Notebook: minibinder variants against bacterial ribosomal protein uS3

The target was small ribosomal subunit protein uS3 from Bacteria, possibly a single domain of it.

Target sequence: MGQKTHPIGNRLGIIRGWDSNWYGGNDYGSKLVEDYKIREYLTARLRKASVANVIIERTLKLVTVTIKSARPGVIIGKGGSEVDKLREELKKLTGKDVQINIYEIKRPELDARLVADSVARQLEARINHRRAIKMSIQSTMRLGAEGIKINIAGRINGAEIARSEAYKEGRIPLHTFRADIDYAHVEAHTTYGVLGIKCWICRGEIYGKPDLAPLPPQKKERGGDRRGGERHGGGGGRRNNPRR

Starting minibinder, the first working design: SDEEEFEEMFGDFMDELEENFDDEEADEIKDELYEIFDKFDYRDAAREMIEKLNEFQDRIEEKMEKKEFKDEEKEERLYKAMYMFQNRLIDLLQ

Folding the sequences together gives this model.
Amino acid sequence: MGQKTHPIGNRLGIIRGWDSNWYGGNDYGSKLVEDYKIREYLTARLRKASVANVIIERTLKLVTVTIKSARPGVIIGKGGSEVDKLREELKKLTGKDVQINIYEIKRPELDARLVADSVARQLEARINHRRAIKMSIQSTMRLGAEGIKINIAGRINGAEIARSEAYKEGRIPLHTFRADIDYAHVEAHTTYGVLGIKCWICRGEIYGKPDLAPLPPQKKERGGDRRGGERHGGGGGRRNNPRR
Amino acid sequence: SDEEEFEEMFGDFMDELEENFDDEEADEIKDELYEIFDKFDYRDAAREMIEKLNEFQDRIEEKMEKKEFKDEEKEERLYKAMYMFQNRLIDLLQ
Repeated sequence: MGQKTHPIGNRLGIIRGWDSNWYGGNDYGSKLVEDYKIREYLTARLRKASVANVIIERTLKLVTVTIKSARPGVIIGKGGSEVDKLREELKKLTGKDVQINIYEIKRPELDARLVADSVARQLEARINHRRAIKMSIQSTMRLGAEGIKINIAGRINGAEIARSEAYKEGRIPLHTFRADIDYAHVEAHTTYGVLGIKCWICRGEIYGKPDLAPLPPQKKERGGDRRGGERHGGGGGRRNNPRR
Repeated sequence: SDEEEFEEMFGDFMDELEENFDDEEADEIKDELYEIFDKFDYRDAAREMIEKLNEFQDRIEEKMEKKEFKDEEKEERLYKAMYMFQNRLIDLLQ
């Protein structure tokens, strides 16, 4: 009666892609479960934040979570309230001090995960698959990518028989380690089943990595978010109180 | 709130159509979307608008394939404007 057999395996598969190496360590399994819990929590909490990647690093007493996002303001929240809540929840979840680094992705059209996720969301909303893929390819190429490839597999447009289609523009030299190729694989959960979406983007000379630049630490408001005693009643014309 | 965001997005798109397009095709799109806006709760309206915009985009795609257009550049701009609005609606509904 209504058996489900695979959701755990899918989640563990994601975690295992990271830690397929077997290292000695007396609490390795516990950290694996903890990393999974952190990722599951972040996926739900940051659904609207366009998160491309989460990197978890550990020392003895500190867990550093680096979040790469096209919408860092959604993660930070009004006056930093959301990131403070996030840090406290992760502290409860891990029992350790948590440091959160937020990296802005300035060109989401060049990030394979965000492109693949965008296509997936469009397919879930019943946008025609050819339209969604072609528009994404056009956007990525317009921003100077050397090439992009998108593969879609499953019951495309609800077809009875699963199939695979690939769309490519430009050059993706997969056998050249000098090429900057970004890859992602995501799923679209449609009413007729799951579609797999794979995306490769070759960026070429734009890997100056503007999307790796760290955000300023903990700035929720611009400029004088020190609870500075300078209340201005009438107006903040001071240079330390820039605006806005 | 999501409802306020929807209303702002819808108004912005209607303004964009009014400012940048002055033909019967754009007028039809505005009329159909206003009817949906008036008829449904904001979440249902967003879903209906996504579907209606698919229909308009299908028509433009057919025109482009058959080369049955008066101004190709205008059709392309309209198509993209609708596509961008659709994506904002999808983001809202997440």

Structures and binding outcomes alike were computed here, not measured, and only experiments could confirm them.

1. In silico, the E51R, Q86Y variant's affinity declined sharply relative to the working design, which stayed as it was. E51, on binder helix 3, had only grazed target residues A125 and R126, while Q86, on helix 4, had packed against target I127. No reliable pose came out for the variant, so the new contacts could not be read. E51R put a positive charge beside the target's R126, and that repulsion may have contributed, though Q86Y changed at the same time.

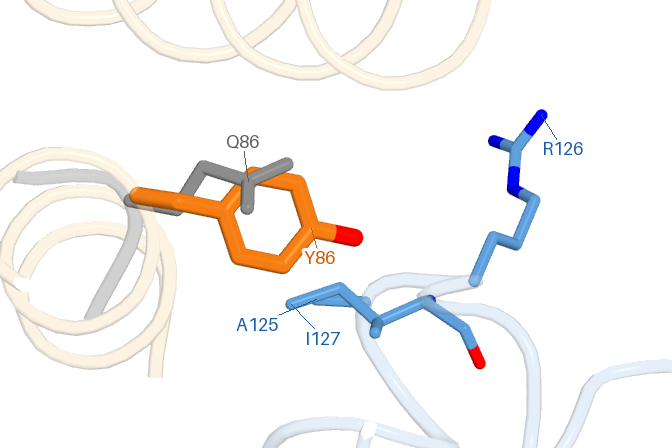
Close-up of Q86Y laid onto the earlier design's pose, with the old side chain in gray, the new one in orange and target residues A125, R126 and I127 in blue. In every panel, a dashed line is a polar contact in that particular model; the description keeps to bonds found in a majority of the models.

2. The E51V, Y83E change was predicted to hurt binding badly, and the working design was kept. Y83, on binder helix 4, had made a hydrogen bond to target Q122 and had packed on Q122, R131 and M135. E51 had been a marginal neighbor of A125 and R126. The model gave no trustworthy placement for the variant. A likely factor is that glutamate lacks the aromatic ring that had covered Q122 and M135, but the share owed to E51V is unknown.

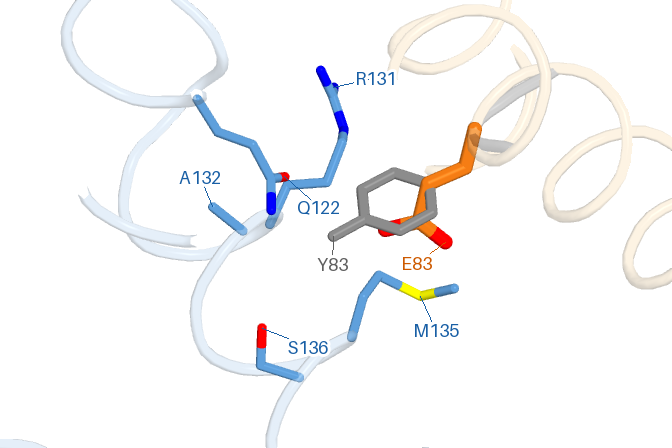
Close-up of Y83E laid onto the earlier design's pose, with target residues Q122, R131, A132, M135 and S136.

3. Bottom line on E51D, I90Q: much poorer predicted binding, so neither mutation was carried forward. I90, near the end of binder helix 4, had packed on target residues R121, Q122, A125 and I127. E51D kept the negative charge on helix 3 but shortened the side chain. The variant's pose was too uncertain to interpret. Glutamine is polar where isoleucine is greasy, which probably suited the contact with A125 and I127 less well.

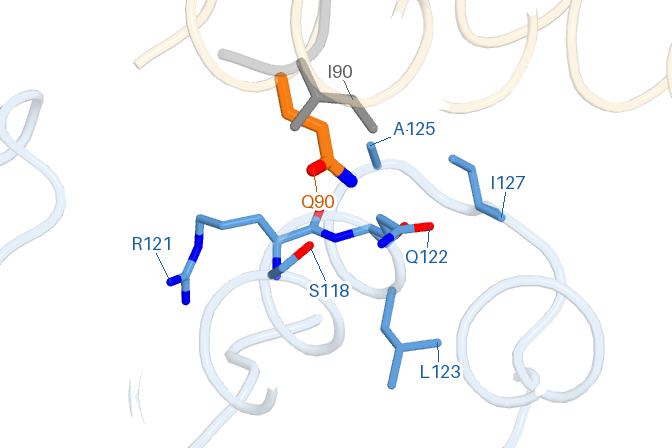
Close-up of I90Q laid onto the earlier design's pose, with target residues S118, R121, Q122, L123, A125 and I127.

4. In silico, the E51N, E61L variant's affinity fell far below that of the working design, which remained in place. E61, on binder helix 3, had formed a salt bridge with target R131. Leucine carries no charge and cannot make one, a plausible reason for the drop. E51N also removed a negative charge, near R126. With no dependable pose for the variant, the two effects could not be told apart.

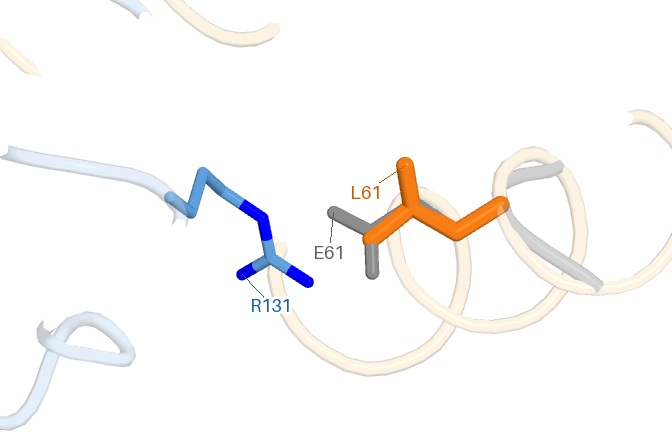
Close-up of E61L laid onto the earlier design's pose, with target residue R131.

5. The D58S, N87K change was predicted to hurt binding by a large margin, and the working design was left alone. D58, on binder helix 3, had been another salt-bridge partner of target R131, and serine has no charge to replace it. N87, on helix 4, had packed on target Q122. Lysine there added a positive charge to a binder facing an arginine-rich surface. Loss of favorable charge pairing may explain the result, but the variant had no settled pose to check it against.

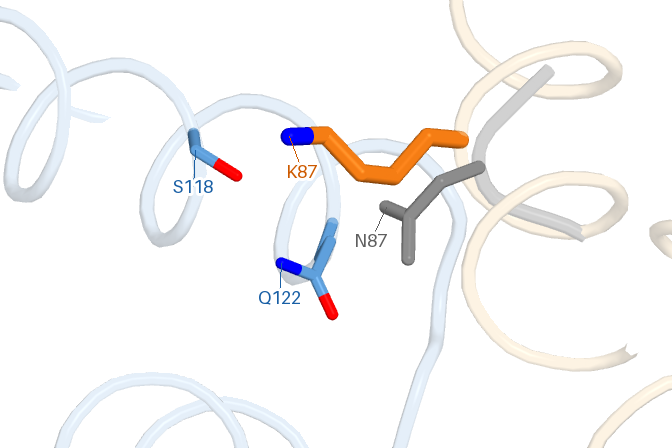
Close-up of N87K laid onto the earlier design's pose, with target residues S118 and Q122.

6. Bottom line on F10I, Y34W: improved predicted binding. This variant became the working design, now carrying I10 and W34. F10 sat on binder helix 1 and Y34 on helix 2, and neither had a lasting contact with the target before or after the change. The predicted pose moved somewhat. Direct contacts therefore don't explain the gain. An indirect effect through the binder's own packing is possible, and the two mutations were not separated.

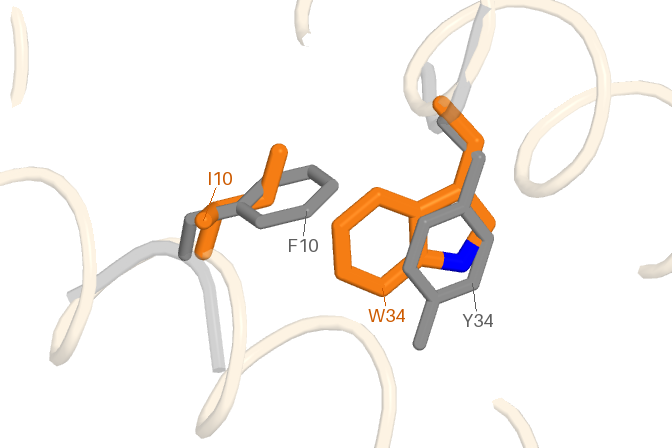
Close-up of Y34W and F10I, with no target residue close enough to be drawn.

7. In silico, the Q57V, I90A variant's affinity declined steeply relative to the working design, which was retained. V57, on binder helix 3, still packed on target R131, as Q57 had. A90, on helix 4, only brushed R121, Q122, A125 and I127, where I90 had packed firmly. The pose shifted, and N87 lost its hydrogen bond to Q122, although E51 now packed on R126 and Q94 on R121. Alanine's smaller side chain probably left the I90 site underfilled, but Q57V may also have mattered.

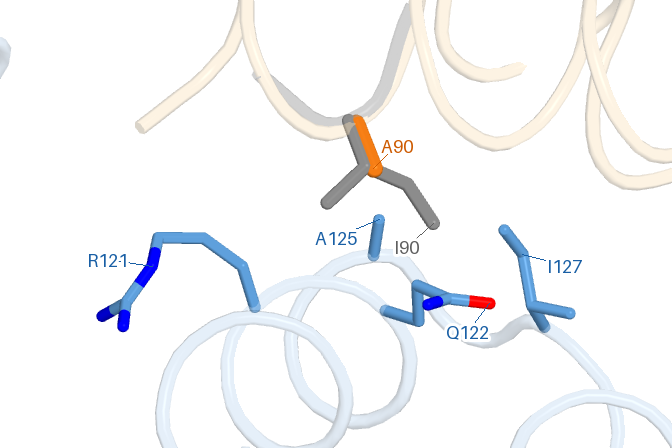
Close-up of I90A, with the old binder laid onto the new pose and target residues R121, Q122, A125 and I127.

8. The Q57H, N87L change was predicted to help binding, and both mutations entered the working design. H57, on binder helix 3, packed on target R131 much as Q57 had. L87, on helix 4, gave up N87's hydrogen bond to Q122 but kept packing on that residue. With a shift in pose, E51 came to pack on R126 and Q94 on R121, while I90 lost its contact with I127. Leucine's greasy surface may have repaid the lost hydrogen bond, though the benefit cannot be assigned to either mutation alone.

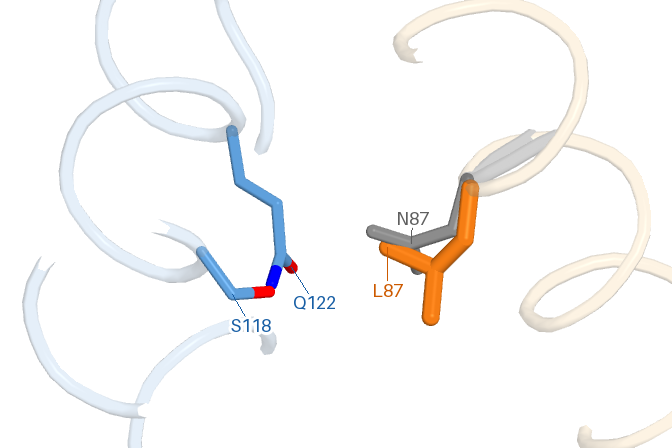
Close-up of N87L, with the old binder laid onto the new pose and target residues S118 and Q122.

9. Bottom line on E51S, Y79L: poorer predicted binding, and the working design stood. Y79, on binder helix 4, had hydrogen-bonded to target R131 and packed on R131 and M135; L79 held no lasting contact. S51, on helix 3, likewise lost E51's packing on R126. New contacts appeared, a hydrogen bond from H57 to R131 and packing of K80 on M135, but they evidently did not compensate. Leucine has neither tyrosine's hydroxyl nor its ring, which fits the lost contacts.

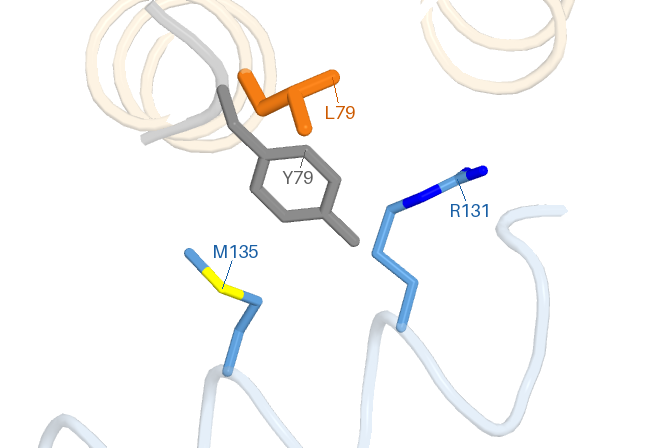
Close-up of Y79L, with target residues R131 and M135.

10. In silico, the E18L, K80F variant's affinity dropped well below that of the working design, which was unchanged. E18, on binder helix 1, had no steady target contact, and neither did L18. K80, on helix 4, had sat near target R142, positive beside positive; F80 removed that clash but only skimmed M135 and R142. The pose shifted, and helix 3 lost E51's packing on R126 and N54's hydrogen bond to the R126 backbone. Those losses may account for the decline, though what triggered them is unclear.

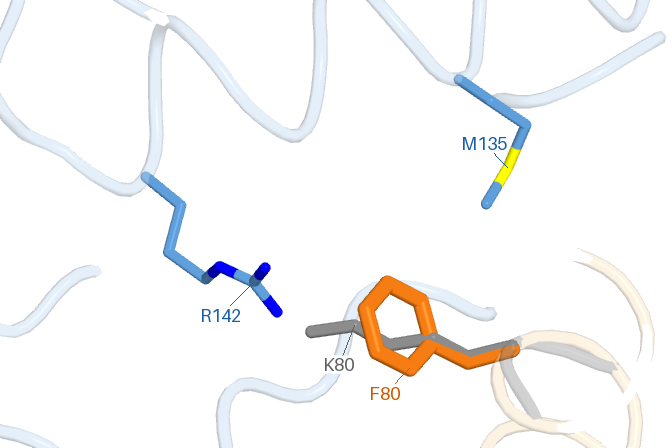
Close-up of K80F, with the old binder laid onto the new pose and target residues M135 and R142.

11. The E19Q, D58L change was predicted to hurt binding severely, so the working design was kept. E19, on binder helix 1, touched nothing steadily on the target before or after its mutation. On helix 3, D58's salt bridge with target R131 was replaced by a glancing contact from L58. E51's packing on R126 and N54's hydrogen bond to the R126 backbone also disappeared. The likeliest contributor is the loss of a negative charge facing R131.

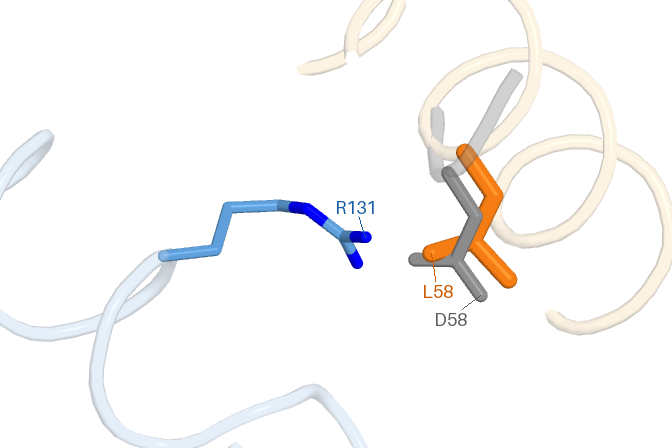
Close-up of D58L, with target residue R131.

12. Bottom line on E51P, E61Q: far poorer predicted binding, with no change to the working design. Both residues lay on binder helix 3, where E51 had packed on target R126 and E61 had held a salt bridge with R131. Glutamine is close to glutamate in size but uncharged, so it could not keep that salt bridge. Proline tends to disrupt helices, so either mutation could have done the damage. The variant's pose was not predicted with confidence.

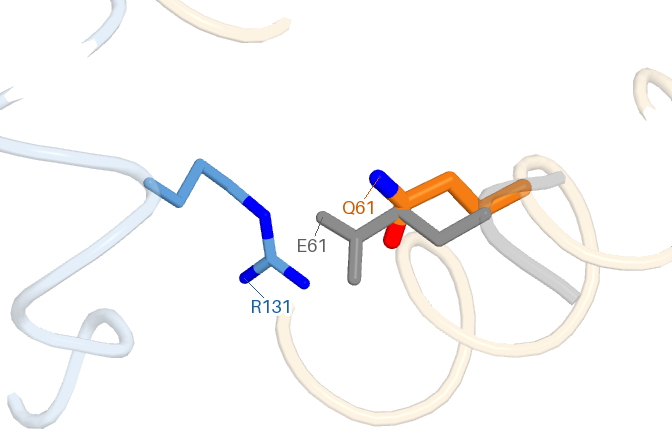
Close-up of E61Q laid onto the earlier design's pose, with target residue R131.

13. In silico, the E18N, E19P variant's affinity declined greatly relative to the working design, which carried on. Both residues sat on binder helix 1, without steady contact with the target. Interface contacts therefore offer no explanation, and the variant yielded no firm pose. A proline within a helix often disturbs its shape, so damage to the binder's own fold is a reasonable guess.

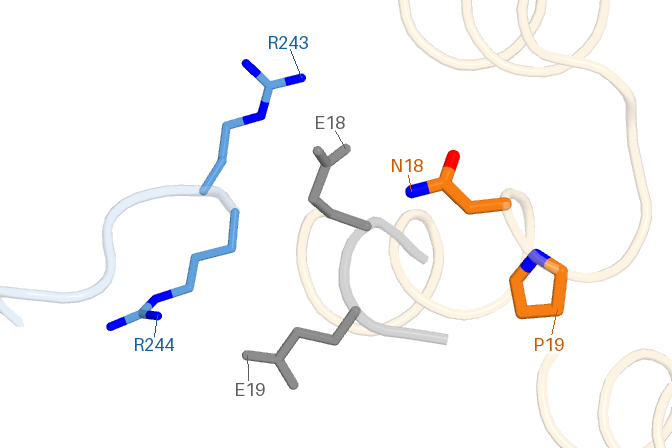
Close-up of E18N and E19P laid onto the earlier design's pose, with target residues R243 and R244.

14. The D2S, Y83F change was predicted to hurt binding, and the working design held its place. Y83F, on binder helix 4, removed only a hydroxyl: F83 still packed on target Q122 and M135, and on R131 too, but the hydrogen bond to Q122 was gone. D2, on helix 1, had just reached K48, and S2 lost even that. I90 regained packing on I127 as the pose shifted. The missing hydrogen bond may have outweighed the added packing, although D2S also removed a negative charge near a lysine.

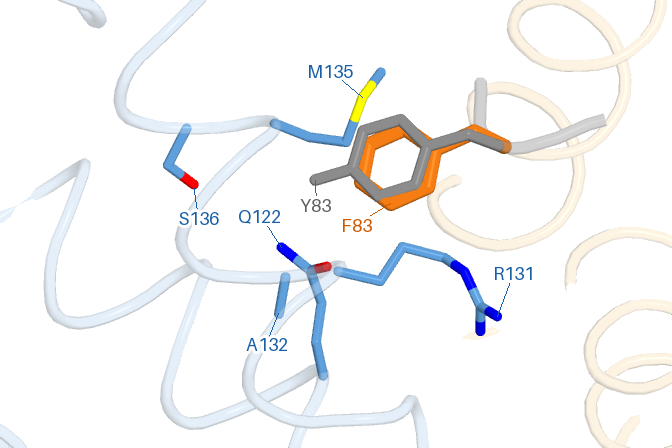
Close-up of Y83F, with target residues Q122, R131, A132, M135 and S136.

15. Bottom line on D58L, K80R: poorer predicted binding, and the working design was not replaced. R80, on binder helix 4, gained packing on target M135 and R142 and hydrogen bonds to Q138 and S139, yet remained a positive charge close to R142. On helix 3, L58 again lost the salt bridge with R131. The contacts of E51 and N54 with R126 vanished, while I90 packed on I127. The new contacts apparently did not offset the lost charge pairing.

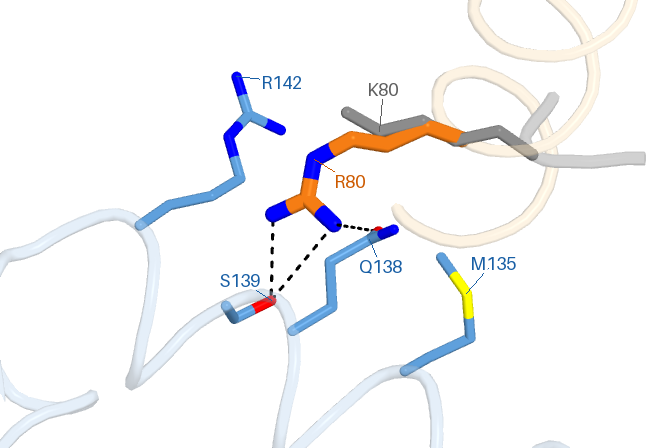
Close-up of K80R, with target residues M135, Q138, S139 and R142.

16. In silico, the Y83W, I90Y variant's affinity was far lower than that of the working design, which was retained. Both positions were on binder helix 4. Y83 had hydrogen-bonded to target Q122 and packed on Q122 and M135; I90 had packed on R121, Q122 and A125. Both replacements were bulkier, and crowding is one possible cause. The modelling produced no convincing pose, so this could not be checked, nor could the two effects be separated.

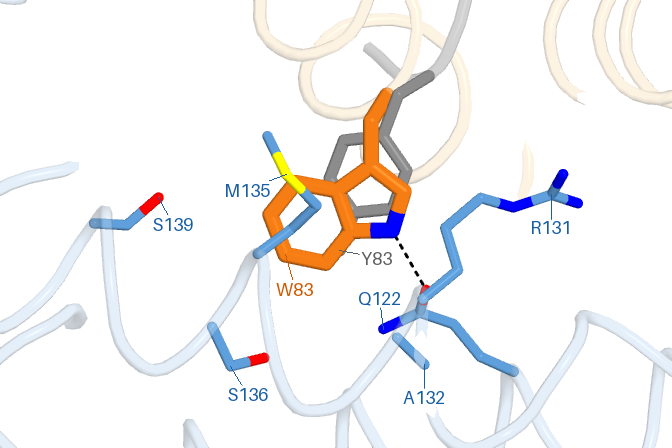
Close-up of Y83W, with target residues Q122, R131, A132, M135, S136 and S139.

The best design overall was the variant from paragraph 8, which carried F10I, Y34W, Q57H and N87L. It was predicted to bind far better than the starting design.

Final sequence: SDEEEFEEMIGDFMDELEENFDDEEADEIKDELWEIFDKFDYRDAAREMIEKLNEFHDRIEEKMEKKEFKDEEKEERLYKAMYMFQLRLIDLLQ

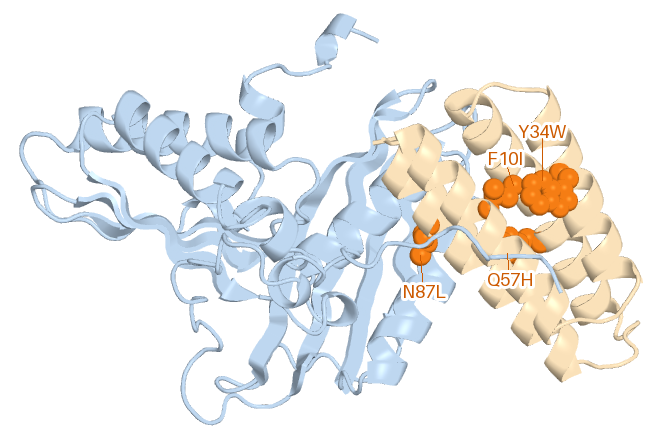
The whole final complex, with the target in pale blue, the binder in pale orange and the side chains that differ from the start shown as orange spheres.

What this target wants from a binder, as far as the predictions go, is negative charge on helix 3 and a mixed polar and greasy face on helix 4. D58 and E61 both paired with target R131, and every uncharged replacement tried there came out worse, always alongside a second mutation. E51 near R126 followed the same trend, but even aspartate lost there when paired with I90Q, so charge alone may not be enough.

On helix 4, the predictions favored tyrosine at 83, which combined a hydrogen bond to Q122 with packing; glutamate, phenylalanine and tryptophan all lost. Y79 played a similar part against R131 and M135. Position 90 favored isoleucine over smaller, polar or aromatic side chains. Leucine at 87 was part of an improvement and lysine part of a decline, which hints at a greasy contact with Q122. All of these readings come from paired mutations.

The things to avoid are added positive charge near the target's arginines, loss of the acids facing R131, and proline within the helices. K80 sat uneasily near R142, yet neither phenylalanine nor arginine improved on the working design in the pairs tried. N54, which bonded to R126 and R131, and D91, which paired with R71, were never mutated; their contacts suggest keeping them. Finally, F10I and Y34W showed that residues away from the target can matter to the prediction, for reasons the contacts do not reveal.